User: A tryptophan near the N-terminus marks the site on this target, a 2Fe-2S ferredoxin-type domain-containing protein from Paraferrimonas.

Target: MSWIYLKNHKPIFYADDNRTLLETLEDNKVESYSECRNGYCGTCRIKLVNGEVSYPDEPLSHVESDECLPCCCYPVGDVEVNIE

Starting nanobody: EVQLVESGGGLVQPGGSLRLSCAASGVTGDIIAVGWFRQAPGKGREFVATHYSELDDYRTNYADSVKGRFTISRDNAGNSVYLQMNSLRAEDTAVYYCLFATAYGLSFRGAYAYWGQGTQVTVSS

Backbone model:
């Protein structure tokens, strides 16, 4: 289980329910962007301010160490993200 | 202080039904999510169902093993959560724990998860 923190938003609870970070953000009505939803286009890319994520499959788009693709990753412990 | 009291467990035959209840008292801050987890003997606690309680549309999620059989719900006052369990199977035998995930303000310091003491569900012939 994990907490997901965003700037100016209440913490989001992640129940380790096998949903992606993007799905969890959407379930909590956080505005986000995605076109392919499988890591191909990189449109869902956001800043990973703190914490770690895991990718069960390697994303097709390049991902910097301070970024993540919510559509295809999962929180590993508590995370902080920024979706400007 | 926060107290969560589960009830409604018991012994039931395969194919039967049970309805679990969890009553919360002393909760402060915003209820971010409520849920049910279970633990079989010798195993870790596993996810069963969640309900994102601040959302108008009451979004829910279920473990694959219980989809279509279990339904999580919450009363309108928000201090009780329920799990309707239908078509019960032997592998559903476990101690069931309710969870209230709360946050106070926007800070990391105000995020807490509270667990009940558990209620035993035994599915056996």
């Amino acid at each position: 289980m994990s907490w997901i923190y965003l700037k100016n938003h209440k913490p989001i609870f992640y129940a380790d329910d096998n949903r992606t970070l993007l799905e969890t953000l959407e379930d909590n009505k956080v505005e986000s962007y995605s076109e392919c939803r499988n890591g191909y286009c990189g449109t869902c890319r956001i800043k990973l301010v703190n914490g770690e994520v895991s990718y069960p499959d390697e994303p097709l788009s390049h991902v910097e160490s301070d970024e993540c693709l919510p559509c295809c990753c999962y929180p590993v412990g508590d995370v902080e993200v920024n979706i400007e | 202080e926060v107290q969560l009291v589960e009830s409604g467990g018991g012994l039931v035959q395969p194919g039967g039904s049970l309805r679990l209840s969890c009553a919360a008292s002393g909760v402060t801050g915003d209820i971010i999510a409520v849920g049910w987890f279970r633990q079989a003997p010798g195993k870790g606690r596993e996810f069963v169902a969640t309900h994102y309680s601040e959302l108008d549309d009451y979004r829910t999620n279920y473990a694959d093993s219980v989809k279509g059989r279990f339904t999580i719900s919450r009363d309108n006052a928000g201090n009780s959560v329920y799990l309707q369990m239908n078509s019960l199977r032997a592998e559903d035998t476990a101690v069931y724990y309710c969870l209230f995930a709360t946050a106070y303000g926007l800070s990391f310091r105000g995020a807490y998860a509270y667990w009940g003491q558990g209620t035993q569900v035994t599915v056996s012939s």

How should I read its variants?

Advisor: Every target–binder complex here is modeled, so structures and outcomes alike are predictions, not measurements. Numbering is sequential along each chain. Mutations are always in the binder, and each variant is compared with the incumbent, the best design so far.

User: I32 rests on target W3 and K10, and E54 forms a salt bridge with that lysine. Weaker or stronger with I32→V and E54→L?

Advisor: Neither, in the prediction. V32 keeps both partners, while L54 trades the bridge for possibly equivalent packing on target D27 and N28.

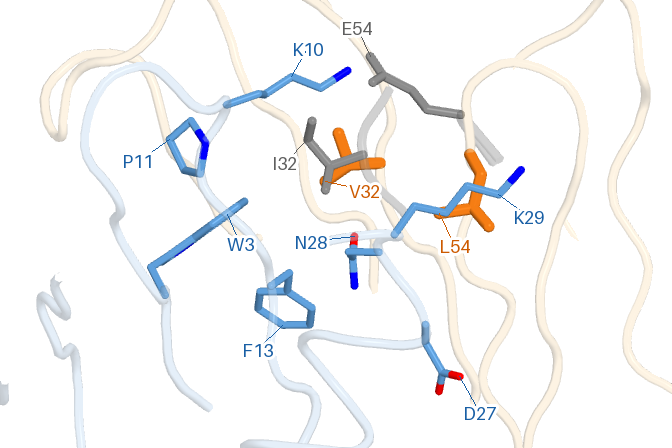
I32→V and E54→L near target W3, K10 and N28, with old side chains gray, new ones orange and target residues blue. Only one of the repeated predictions is pictured each time, with dashes for its possible hydrogen bonds; the text counts only contacts that most of the models share.

User: L55 contacts target N28 and K29, D56 nothing steadily, and L106 target N8, H9 and K10. Do L55→V, D56→S and L106→P bind more tightly?

Advisor: No, predicted binding is essentially unchanged. The pose shifts and P106 disengages, but a backbone hydrogen bond from V55 to target K10 may help compensate.

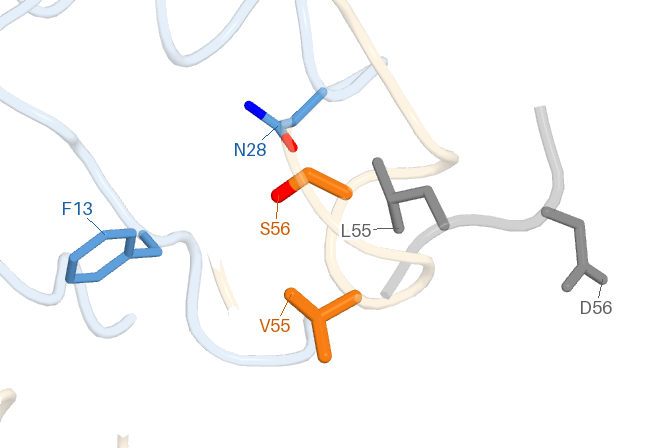
L55→V and D56→S near target F13 and N28, with the old binder overlaid on the new pose.

User: Y52 hydrogen-bonds to target F13's backbone and touches N28. Would Y52→H, with L106→V beside target N8–K10, strengthen the grip?

Advisor: No, modeled binding stays about level. H52 only grazes target F13 and V106 loses K10, so those original contacts seem dispensable.

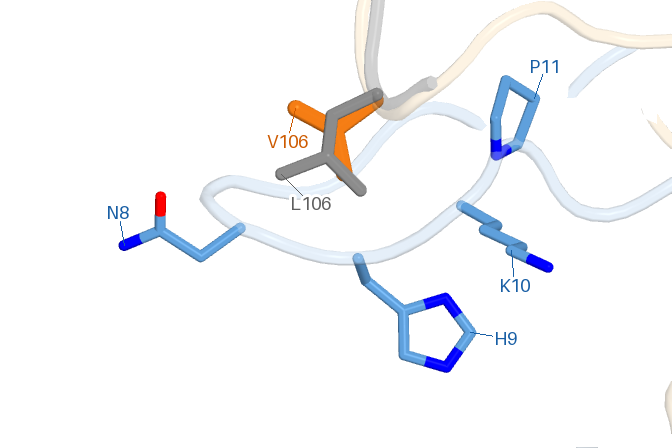
L106→V beside target N8, H9, K10 and P11.

User: D56 has no steady partner, and G105 skims target K10 and P11. Should D56→Y with G105→R be avoided?

Advisor: Yes, predicted binding drops sharply, and no reliable pose emerges. Arginine may crowd or repel target K10, though tyrosine could also be responsible.

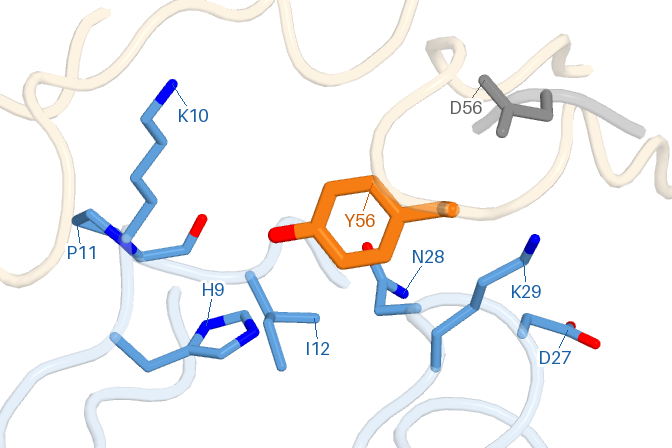
D56→Y overlaid on the earlier pose, near target K10, D27 and N28.

User: Y52 meets target F13 and N28, S53 is free, and A113 brushes target W3. Weaker or stronger with Y52→E, S53→D and A113→Q?

Advisor: Stronger, as modeled, making this the incumbent. E52 pairs with target R19 despite nearby acidic D17, Q113 lies against target W3 and F13, and D53 stays free. Both the charge pair and the packing could contribute.

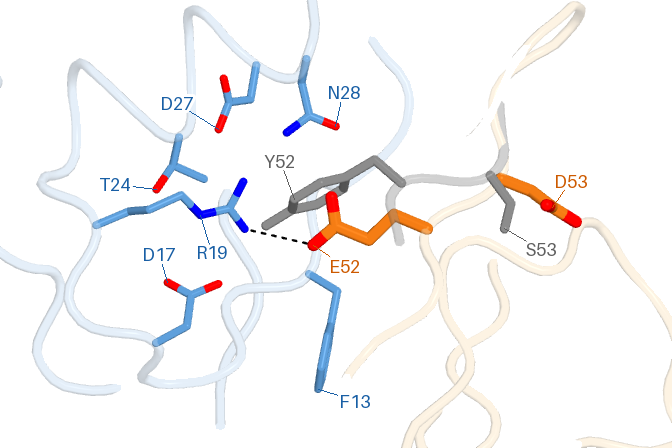
Y52→E and S53→D near target D17, R19 and N28.

User: I32 sits on target W3 and K10, while T50 grazes target A15. Do I32→P and T50→G tighten binding?

Advisor: No, predicted binding is far weaker, with no dependable pose. Proline restricts the backbone and glycine loosens it, so either might distort the binding surface.

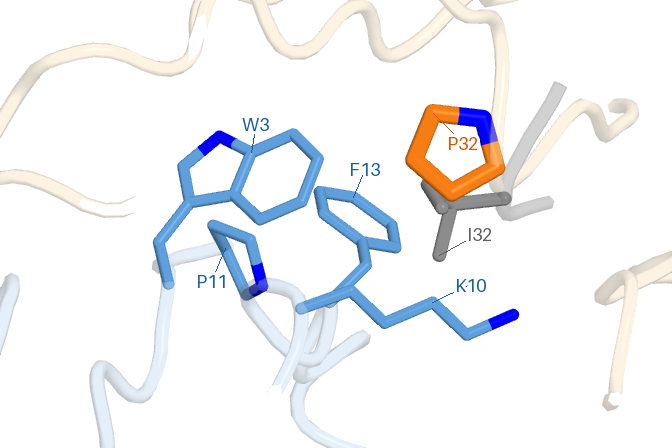
I32→P near target W3, K10 and F13.

User: I32 and A101 share target W3, and also touch K10 and F13, respectively. Would I32→Y with A101→I strengthen the grip?

Advisor: No, the modeled grip weakens greatly, and placement becomes uncertain. There may be too little room beside the target's rings for larger side chains.

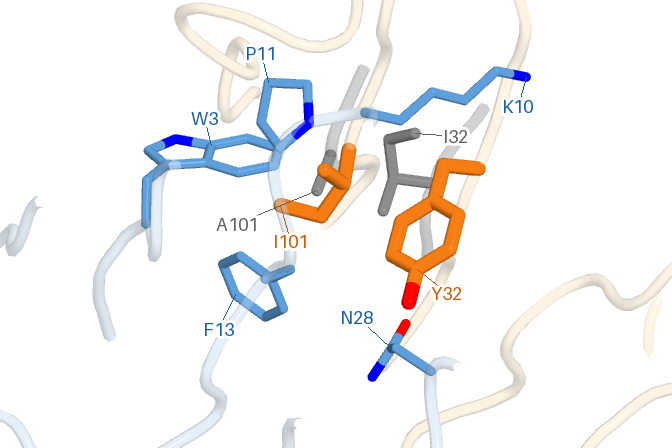
I32→Y and A101→I overlaid on the earlier pose, near target W3, K10 and F13.

User: E54 now pairs with target K29, and L55 has no steady contact. Should E54→L with L55→D be avoided?

Advisor: No, it boosts predicted binding and becomes the incumbent. L54 packs against target N28 and K29, and D55 forms a salt bridge with target K10. D53's backbone also bonds to that lysine, and E52 to target N28. E54→L appeared in a neutral variant earlier, which suggests the aspartate or the new context matters.

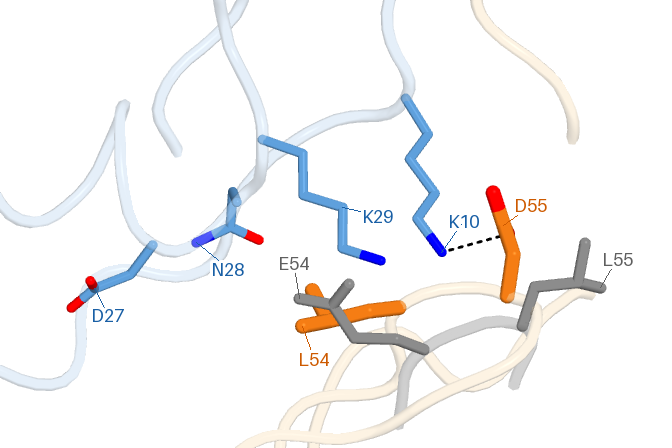
E54→L and L55→D near target K10, N28 and K29.

User: G29 has no steady partner, and A103 rests on target P11. Weaker or stronger with G29→F and A103→V?

Advisor: Weaker, by prediction. F29 stays free and V103 adds target W3 and K10, but E52 and D53 lose their hydrogen bonds. Extra bulk may displace their loop, CDR2.

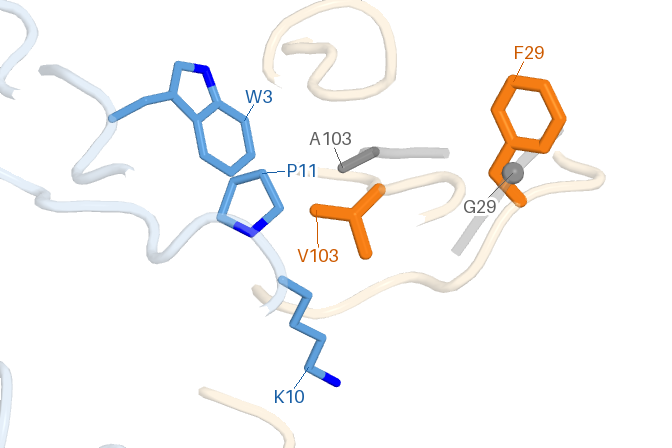
A103→V and G29→F, with target W3, K10 and P11.

User: L106 touches target H9 and K10, and F108 target Y5 and E80. Does the variant with L106→W and F108→W bind more tightly?

Advisor: Yes, it is predicted to, and it takes over as incumbent. W106 spans target N8 through P11, and W108 adds target N50, D78 and V79. The backbones of binder R109, G110 and A111 now hydrogen-bond to target Y5. Together, the broad rings probably seat CDR3 more fully.

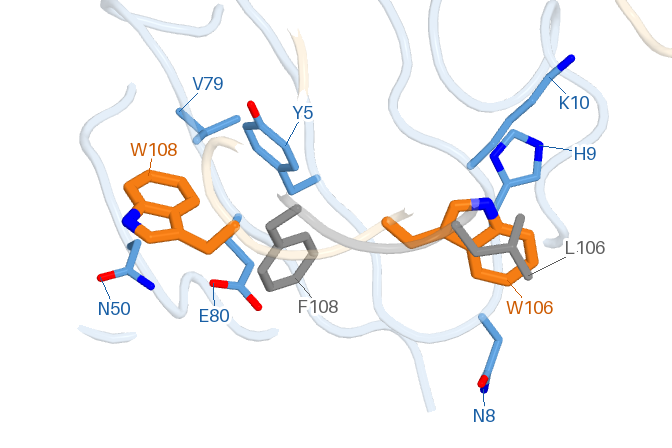
L106→W and F108→W near target Y5, H9, K10 and E80.

User: D55 pairs with target K10, A101 contacts target W3 and F13, and W106 covers target N8–P11. Would D55→L, A101→I and W106→F strengthen the grip?

Advisor: No, the computed grip is much weaker, with no trustworthy pose. Leucine cannot keep the salt bridge, and A101→I again accompanies a large loss, though no mutation is isolated.

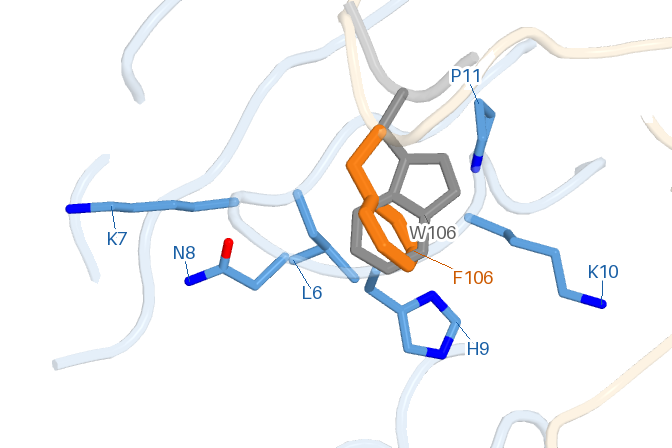
W106→F beside target N8, H9, K10 and P11.

User: E52 engages target R19 and N28. G110 and A111 bond to target Y5, and A111 also touches W3 and P11. Should E52→D, G110→R and A111→P be avoided?

Advisor: As a set, yes: predicted binding plunges and the pose is unresolved. Proline lacks a backbone hydrogen donor, arginine adds bulk, and aspartate shortens the reach. Any of these could matter.

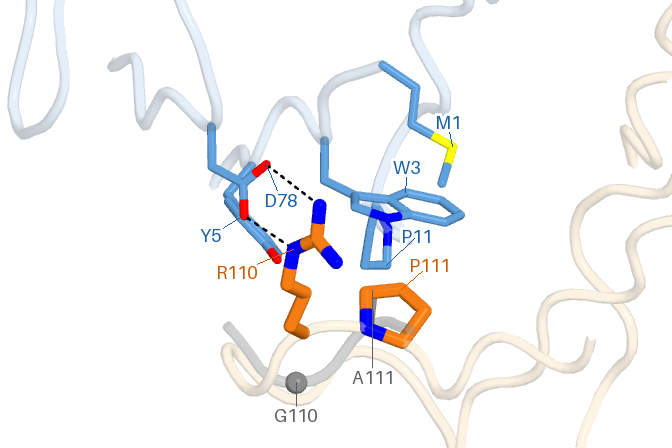
A111→P and G110→R near target W3, Y5 and P11.

User: S107 grazes target Y5, R109's backbone bonds to it, and Y112 skims target W3. Weaker or stronger with S107→T, R109→E and Y112→R?

Advisor: Weaker, in the model. T107 and R112 remain marginal, while E109, G110 and A111 all lose their bonds to target Y5, suggesting a disturbed loop.

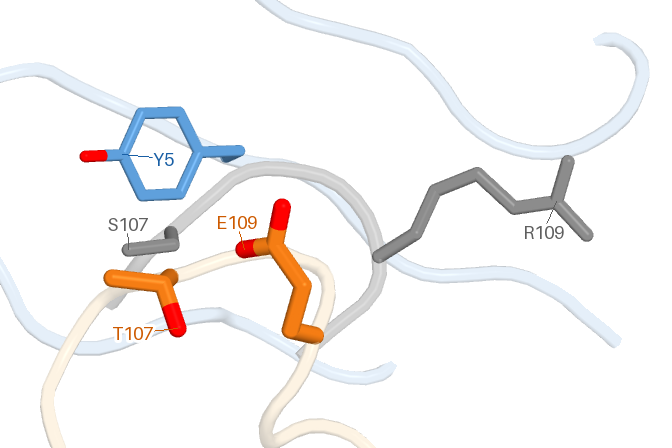
R109→E and S107→T near target Y5, with the old binder overlaid on the new pose.

User: The backbones of D53 and R109 bond to target K10 and Y5, respectively. Do D53→G and R109→I bind more tightly?

Advisor: No, predicted binding is far weaker. Both positions disengage, D55 loses its salt bridge, and E52 approaches acidic target D17 and D27. The original side chains may help position their backbones.

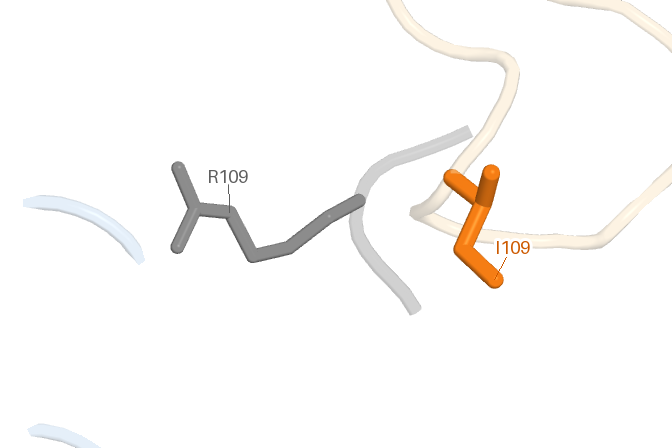
R109→I, with the old binder overlaid on the new pose and no target residue close enough to draw.

User: I32 contacts target W3 and K10, and W106 lies along target N8–P11. Would I32→W with W106→D strengthen the grip?

Advisor: No, the modeled grip weakens drastically, leaving no credible pose. Tryptophan may overfill position 32, while aspartate gives up the broad ring at 106.

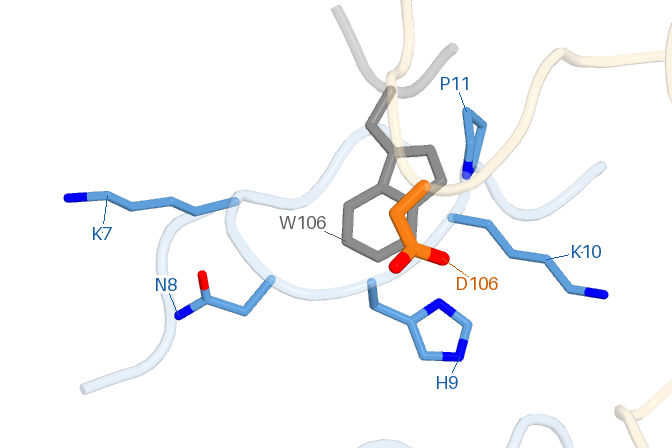
W106→D overlaid on the earlier pose, beside target N8, H9, K10 and P11.

User: D53's backbone bonds to target K10, and Y112 brushes target W3. Should D53→K with Y112→R be avoided?

Advisor: Yes, predicted binding falls steeply. Both contacts persist, although W108 loses target N50 and D78. Added positive charge near target K10 might hurt, but the contacts leave so large a drop unexplained.

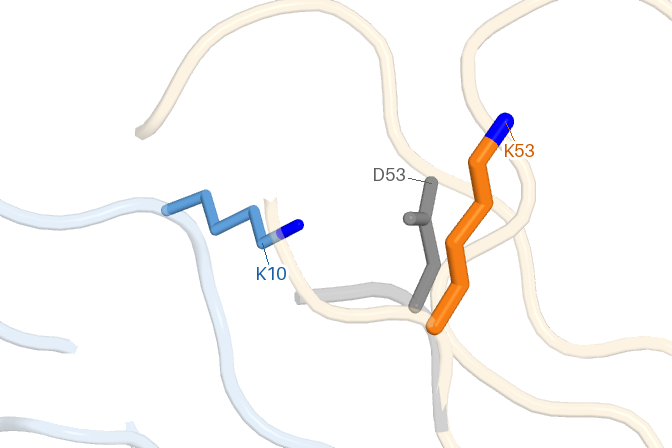
D53→K beside target K10.

User: L54 touches target N28, W106 covers target N8–P11, and R109 bonds to target Y5. Weaker or stronger with L54→Y, W106→D and R109→I?

Advisor: Much weaker, as computed. Y54 and D106 hydrogen-bond to the target backbone at D27 and K10, respectively. However, I109 disengages, and D53 and D55 release target K10, losses that apparently outweigh the gains.

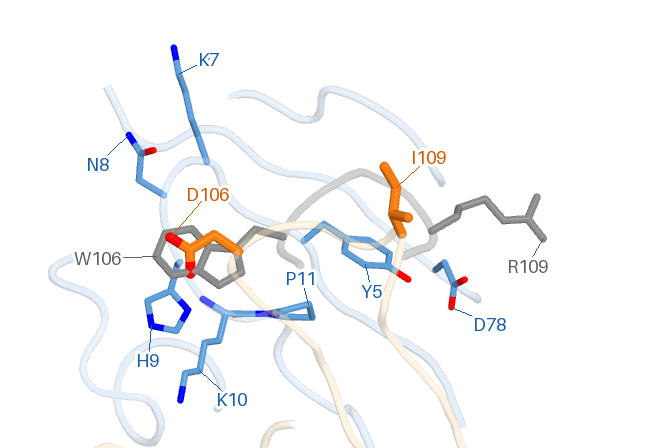
W106→D and R109→I near target Y5, H9 and K10.

User: T50 grazes target A15, while R59 pairs with target D27 near the like-charged R19. Do T50→I and R59→Y tighten binding?

Advisor: No, predicted binding is far weaker. I50 packs on target F13 and A15, and Y59 hydrogen-bonds to target D27. The lost salt bridge may contribute, as may the loss of R109's and G110's bonds to target Y5.

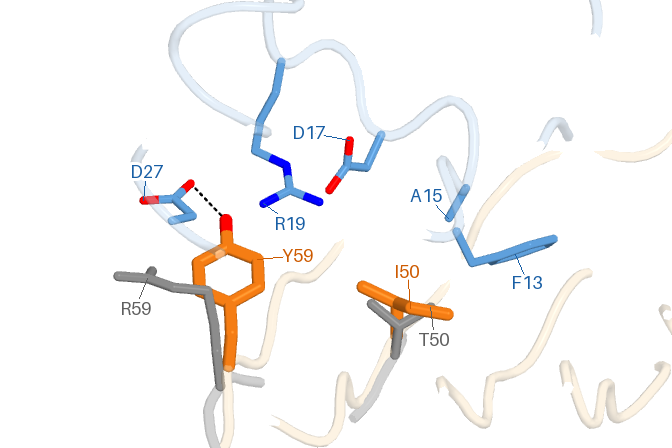
R59→Y and T50→I near target F13, A15, R19 and D27.

User: Which design comes out best, and what does this target want?

Advisor: The best carries Y52→E, S53→D, E54→L, L55→D, L106→W, F108→W and A113→Q. Its predicted binding far exceeds the starting design's, with moderate confidence in the interface.

Final sequence: EVQLVESGGGLVQPGGSLRLSCAASGVTGDIIAVGWFRQAPGKGREFVATHEDLDDDYRTNYADSVKGRFTISRDNAGNSVYLQMNSLRAEDTAVYYCLFATAYGWSWRGAYQYWGQGTQVTVSS

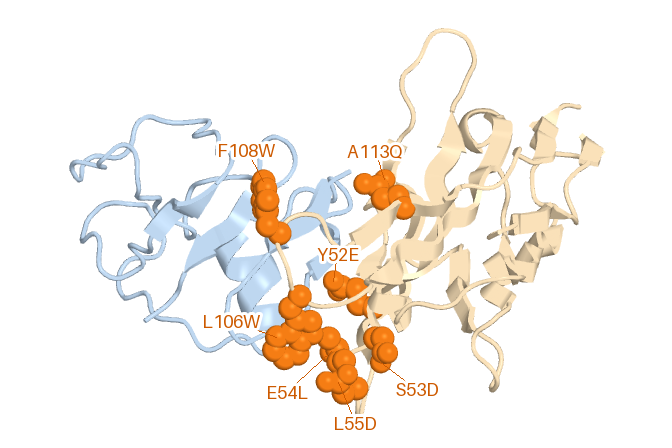
The whole final complex, with the target pale blue, the binder pale orange and changed side chains as orange spheres.

The predictions favor a CDR2 that complements the target's charges: binder E52 against R19, D55 against K10 and R59 against D27, with D53 and L54 in support. In CDR3 they favor tryptophans at 106 and 108, covering the target's N8–P11 loop and the patch around Y5, and an intact R109–A111 stretch whose backbone bonds to that tyrosine. Around target W3, P11 and F13, they favor compact nonpolar side chains at binder 32, 101 and 103, with Q113 alongside.

They disfavor extra bulk at those compact positions, proline at 32 or 111, and added positive charge near target K10. Because mutations always come in groups here, the role of each single residue remains an inference.